The target is a protein containing an N-acetyltransferase domain. Its binding site combines a helical face rich in aromatic residues with neighbouring strands and loops.

Target sequence: MKRKIIFETQRLIVREWQSEDEVELKKFLQDENVMYAYEHAFSDEEVANWLKWNLQSYQEYGYGLWALEKKRTGEVIGECGLTNQLVKGKSYPEIGYHLCVKEWHKGYAIEAAAATKQYAFDVLNFPEVISTIRDTNLASMNVAIRNQMLVRDRYIKTYRGKTMPHYVFSVKNEKNED

The starting design is a helical minibinder of 66 residues: DEREYLEFAEEIASNPGLIFASADPEFGEAYRRFFRAAQARERGGDSPELREAMREFKRLYRAAFR

The two are predicted to dock like this:
């Protein structure tokens, strides 16, 4: 099956996940250090559900979380993209990403997130993008700040019996705002 | 009404586990219908479609999570 490329960055190809990619997703979804928001590494069933959810999101909305491939090696190092998040009853495109731990601290997160922001503004014509980031996830908050986002709100998420305060980071598309 | 929508929207926004339930065909269809209707509300205000989509999705949500 032909892979569907969404856009490229300096070092990355950003493409849709495919049904054959379950093994690539396991590289980071089954790593507890990556999966902060879920408080656990994913089971095989949870990985399959995540993949299916993204494939359905592409069909329904034209976006979702996308695979990040290195241009140089073809290696998949994680995912970055757009999901739907409600904040005070309004739906926003949310930038999210996950990277294999061995690829951290190489600038890939901000490279992918900044390009995803620009795609959301220029191609999808969204007036604003957000990220909801757990208050203990300093690295992700730093990426959001470097992506020109500001804290707009705070709220509590609850999962698996644990309360998890989150900040809502946001940035507006000044060209499409009017 | 508007209050009921906002309360439910806040509840599901607080639950990062929705994606696993969405792989079930019935839950997934209701989820997609609800979010599509919520997005349409932003363009045209409250509607009978949003109210109906929310009622159905809330029923499935309560069965899955509470």
């Amino acid at each position: 099956m032909k892979r569907k490329i969404i856009f490229e960055t300096q070092r990355l190809i950003v493409r849709e996940w495919q049904s054959e990619d379950e093994v690539e997703l396991k590289k980071f979804l089954q790593d507890e250090n990556v999966m902060y928001a879920y408080e656990h590494a994913f089971s095989d069933e949870e990985v399959a559900n995540w993949l299916k959810w993204n494939l359905q999101s592409y069909q329904e909305y034209g976006y979702g979380l996308w695979a990040l491939e290195k241009k140089r090696t073809g290696e998949v190092i994680g995912e970055c993209g757009l999901t739907n998040q409600l904040v005070k009853g309004k739906s926003y495109p949310e930038i999210g990403y996950h990277l294999c731990v061995k690829e951290w601290h190489k600038g890939y997160a901000i490279e992918a997130a900044a390009a995803t922001k620009q795609y959301a503004f220029d191609v999808l014509n969204f007036p604003e993008v957000i990220s909801t980031i757990r208050d203990t996830n300093l690295a992700s908050m730093n990426v959001a700040i470097r992506n020109q986002m500001l804290v707009r709100d705070r709220y509590i998420k609850t999962y698996r019996g644990k309360t998890m305060p989150h900040y809502v980071f946001s940035v507006k598309n000044e060209k499409n705002e009017d | 009404d508007e209050r009921e929508y906002l309360e439910f929207a806040e509840e599901i926004a607080s639950n990062p586990g929705l994606i696993f339930a969405s792989a079930d065909p019935e839950f997934g269809e209701a989820y997609r219908r609800f979010f599509r209707a919520a997005q349409a509300r932003e363009r045209g205000g409250d509607s009978p479609e949003l109210r109906e989509a929310m009622r159905e999705f809330k029923r499935l949500y309560r069965a899955a999570f509470r």

Every structure described here, and every gain, loss or lack of effect, is computed rather than measured.

At the outset, the binder's first helix lies against target L86 and G89, and its second meets target aromatics including F42, W50 and W53. The third reaches from target Q56 and E60 to K90 and S91. Each variant is made from, and compared with, the best design so far, called the reference.

The first variant changes G to M at position 17, in the second helix, where glycine only grazes target Y159. The change is predicted to be harmless, and the reference stands. Methionine rests against Y159, but binder A13 loses its backbone hydrogen bond to target Q85.

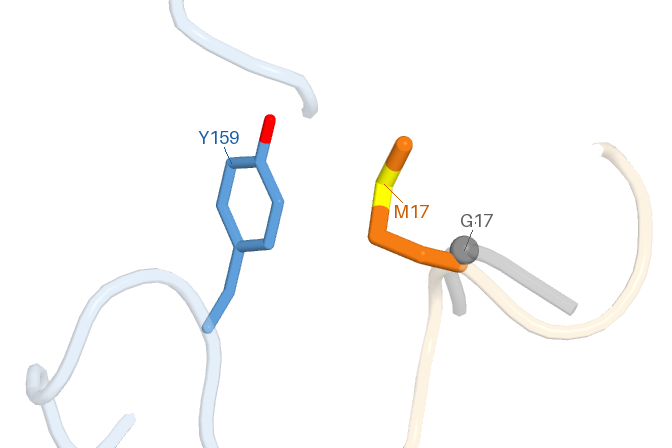
G to M at position 17 beside target Y159, with the old side chain gray, the new one orange and the target blue. The close-ups each come from a single predicted structure, whose polar contacts are dashed; the description keeps to bonds found in a majority of the models.

The next variant pairs E to D at position 10 with E to Q at position 42. In the first helix, E10 brushes target K88 and Y155; in the third, E42 lies against target K90 and S91 and hydrogen-bonds to the S91 backbone. Together the changes are predicted to be helpful, and both are carried forward. D10 lightly touches target K88 and G89, while Q42 keeps the glutamate's contacts without its charge. This comparison alone cannot apportion the credit.

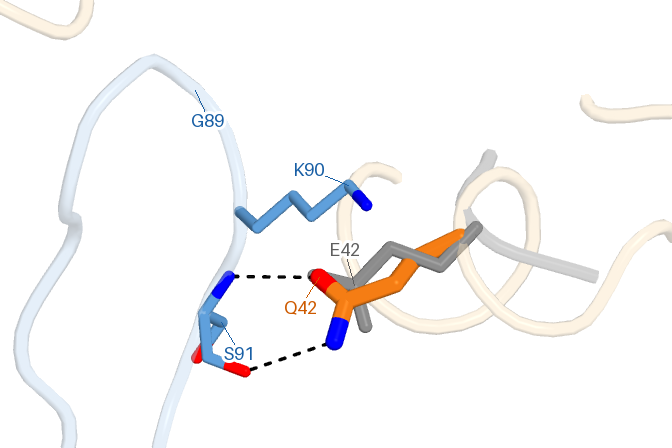
E to Q at position 42, with target G89, K90 and S91.

In the second helix, F to Y at position 20 adds a hydroxyl to a ring that meets target F42 and W50. It is predicted to be harmless and is not adopted. Tyrosine additionally reaches target M35 and Y38, but binder P16 loses contact with Y38, so gains and losses may cancel.

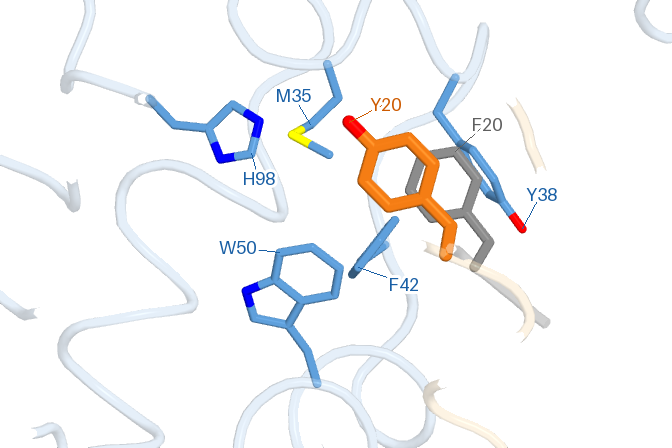
F to Y at position 20 among target M35, Y38, F42 and W50, with the old binder laid onto the new pose.

Another variant combines I to T at position 19 with R to I at position 32. Binder I19 sits against target W50 and W53, while R32, in the third helix, hydrogen-bonds to target Q56 and touches E60. The pair is predicted to be severely harmful. The binder can no longer be placed reliably, leaving its new contacts unknown. Poorer hydrophobic cover of the tryptophans, loss of arginine's polar interactions, or both could be responsible.

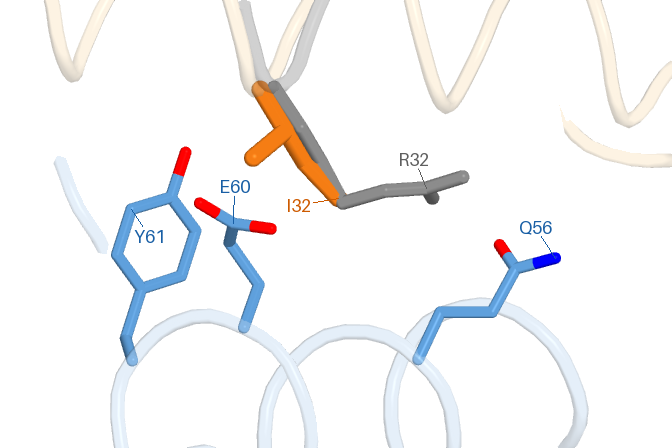
R to I at position 32 near target Q56, E60 and Y61, with the variant laid onto the reference's pose.

Y to N at position 5 replaces a first-helix tyrosine that leans on target G89 and hydrogen-bonds to its backbone. The predicted effect is harmful. Asparagine makes no consistent target contact, and new contacts elsewhere do not compensate. It is probably too short to reach this loop.

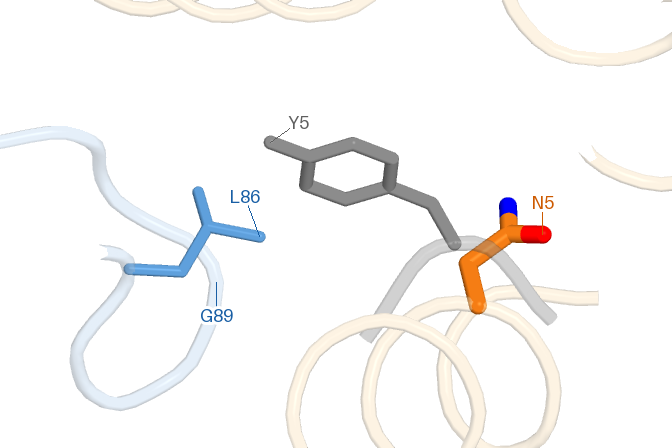
Y to N at position 5, with target L86 and G89.

Q to E at position 42 restores the original charge where glutamine meets target K90 and S91. This reversal is predicted to be harmful. Glutamate makes the same contacts, although binder A13 loses its bond to target Q85. Since binder D10 remains, the comparison isolates a preference for glutamine, perhaps because a carboxylate is costlier to shield from water, even beside a lysine.

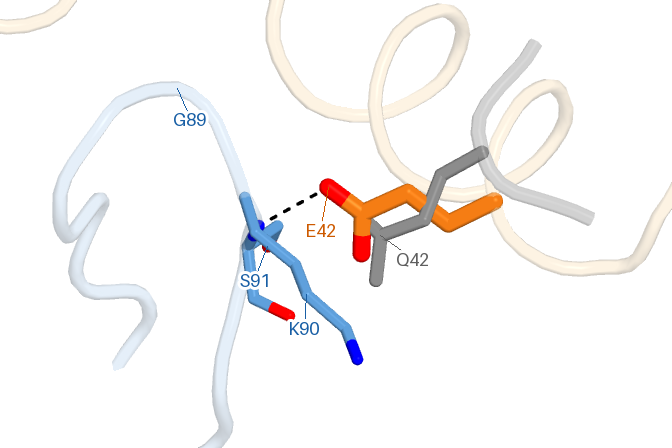
Q to E at position 42, with target G89, K90 and S91.

Q to S at position 42 shortens the same side chain beside target K90 and S91. Serine is predicted to be harmless, and glutamine stays in the reference. The K90 contact disappears while the hydrogen bond to the S91 backbone survives, suggesting that an uncharged polar group matters more than length.

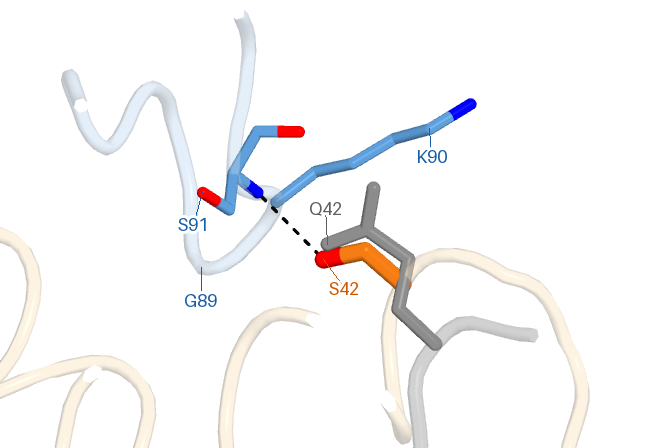
Q to S at position 42, with target G89, K90 and S91.

In the third helix, R to K at position 36 alters the salt-bridge partner of target E60. The exchange is predicted to be harmless but is not retained. Lysine forms the same bridge, so either positive side chain appears adequate.

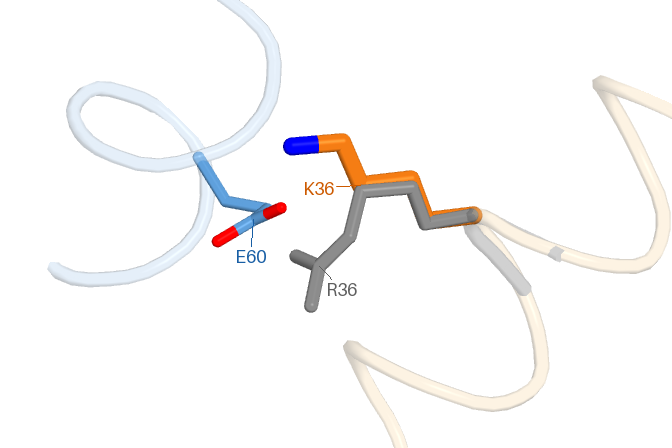
R to K at position 36, opposite target E60.

A to E at position 9 puts a longer, charged residue where the first helix skims target L86 and G89. This is predicted to be very harmful, and no dependable model of the complex emerges. Glutamate plausibly lacks room here, or buries its charge against leucine and backbone.

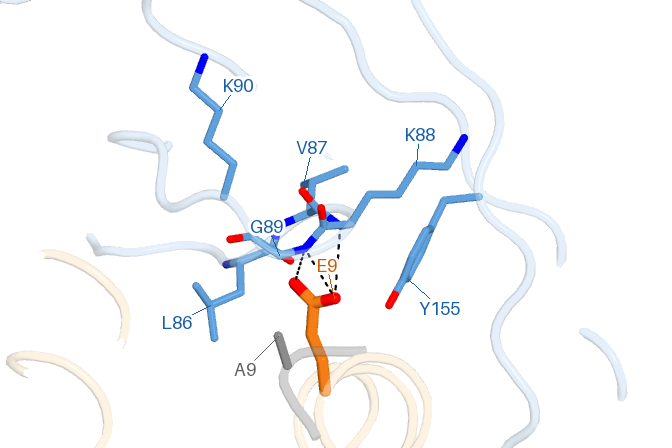
A to E at position 9, beside target residues L86 to K90 and Y155.

A to V at position 38 enlarges a third-helix residue that has no regular target contact. Valine is predicted to be helpful and enters the reference. It just reaches target L86, G89 and S91, while binder R32 gains contact with target Y61 and binder Q39 hydrogen-bonds to target Y63. The added bulk may fill a small gap and settle the helix.

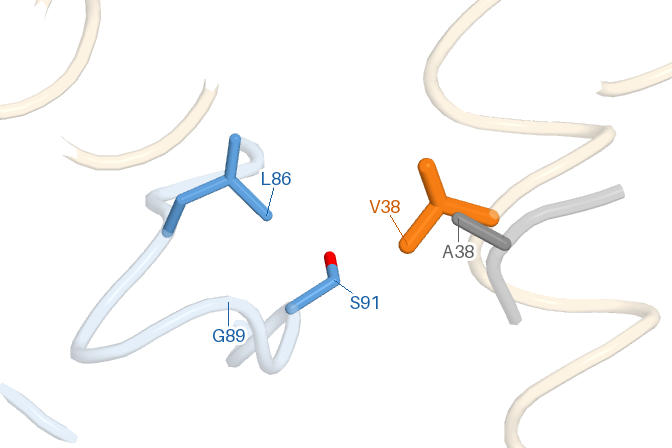
A to V at position 38, with target L86, G89 and S91.

One turn away, F to I at position 35 replaces a ring lying against target N84 and L86. The change is predicted to be helpful and is kept. Isoleucine preserves both contacts and adds target Y61, so its branched shape may fit this patch better than a flat ring.

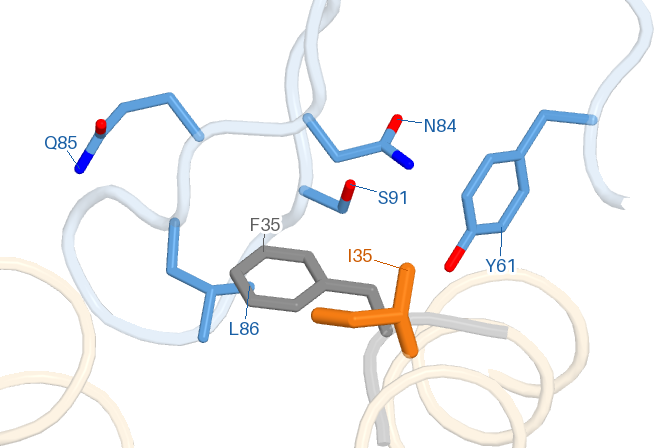
F to I at position 35, among target Y61, N84 and L86.

G to Y at position 17 introduces a ring where glycine scarcely meets target Y159. Predicted to be helpful, it joins the reference. The new tyrosine lies against Y159, and binder S14 gains contacts with target K157 and T158, including a hydrogen bond to the T158 backbone. Methionine also reaches Y159, without benefit in the starting design, so the advantage may come from aromatic pairing or the adjustment around S14.

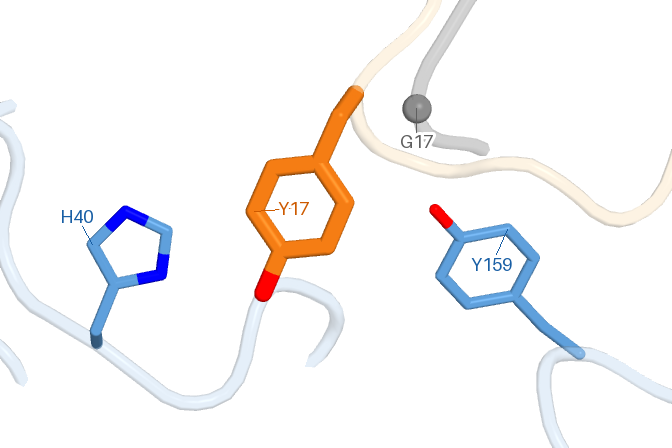
G to Y at position 17, with target H40 and Y159.

A to T at position 9 is next combined with V to A at position 38. Both old residues lightly touch target L86 and G89, with A9 also near target Y155 and V38 near target S91. The combination is predicted to be harmful. Threonine sits more firmly against L86 and G89, whereas the new alanine falls out of steady contact. Undoing the earlier valine gain could explain the decline, leaving threonine's own effect unresolved.

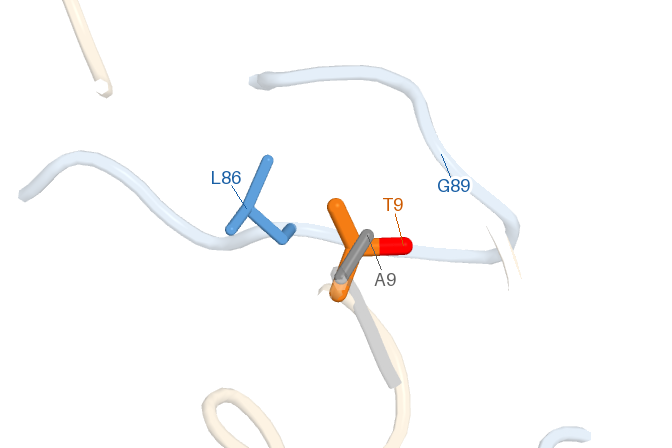
A to T at position 9, with target L86 and G89.

S to A at position 22 removes a hydroxyl from the second helix, at the fringe of target W53 and Q56. Its removal is predicted to be harmless, and the reference is unchanged. Alanine keeps the same faint contacts, suggesting that the hydroxyl contributes little.

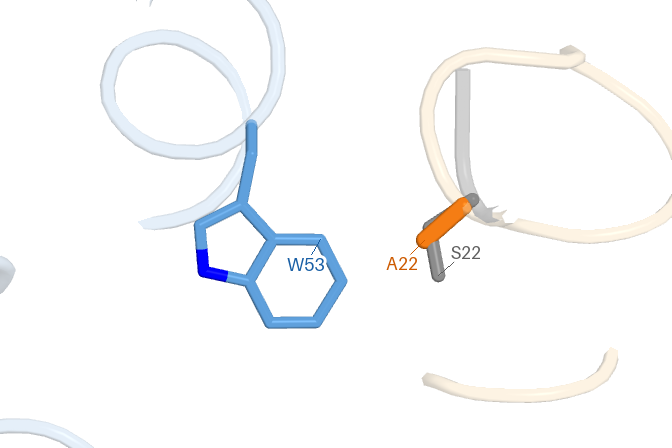
S to A at position 22, beside target W53.

F to Y at position 20 is tried again in the current reference, where phenylalanine contacts target F42 and E46. This time it is predicted to be harmful. Tyrosine trades E46 for target Y38, and binder D10 and A13 lose their contacts with target Y155, including a hydrogen bond from D10. The hydroxyl may shift the binder in a way that the earlier reference tolerates and this one does not.

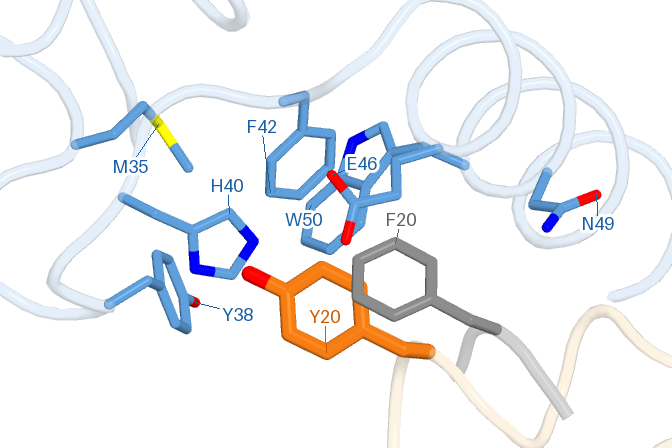
F to Y at position 20, among target Y38, F42, E46 and W50.

Q to N at position 42 shortens the amide that meets target K90 and S91. The shortening is predicted to be harmless, and glutamine is retained. Asparagine still touches K90 and bonds to the S91 backbone, consistent with a preference for neutral polar residues of varied length.

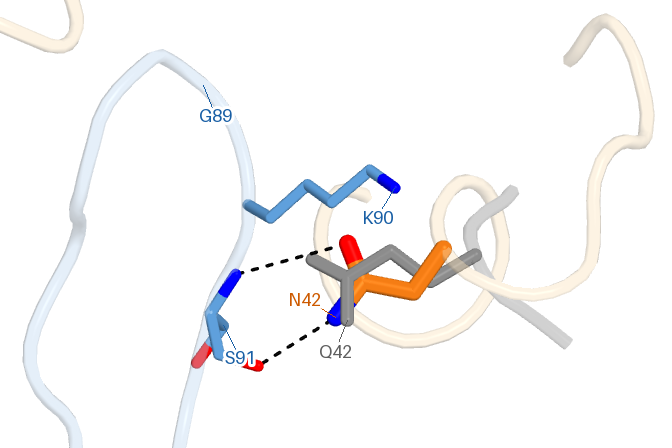
Q to N at position 42, with target G89, K90 and S91.

The best design overall carries D10, Y17, I35, V38 and Q42. It is predicted to be a large improvement on the start, and its interface is modelled with confidence.

Final sequence: DEREYLEFADEIASNPYLIFASADPEFGEAYRRFIRAVQARQRGGDSPELREAMREFKRLYRAAFR

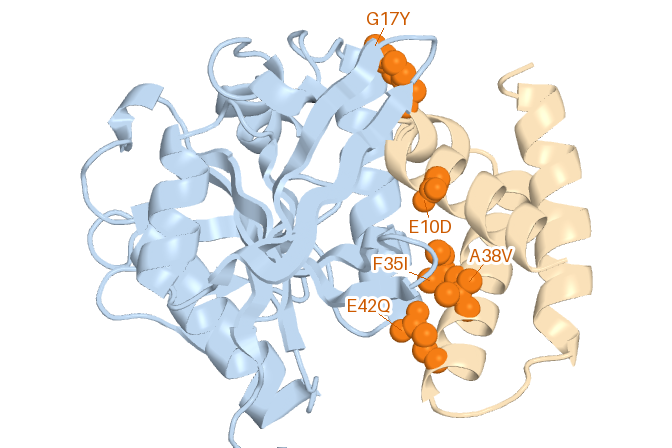
The final complex, with the target pale blue, the binder pale orange and side chains that differ from the start as orange spheres.

The predictions favor a binder that surrounds target L86 with hydrophobic residues: I12 and A13 from the first helix, and branched I35 and V38 from the third. They also favor tyrosine at binder position 17 against target Y159, and at position 5 to reach target G89. Binder I19 and F20 cover the target's aromatic helical face. Among the polar positions, binder R32 bonds to target Q56, position 36 accepts arginine or lysine opposite target E60, and position 42 suits an uncharged hydrogen-bonding residue facing the target's S91 backbone.

On the binder, the predictions discourage glutamate at positions 9 and 42, asparagine at position 5 and, in the final interface, tyrosine at position 20. They also count strongly against threonine at position 19 combined with isoleucine at position 32, although neither change is tested alone.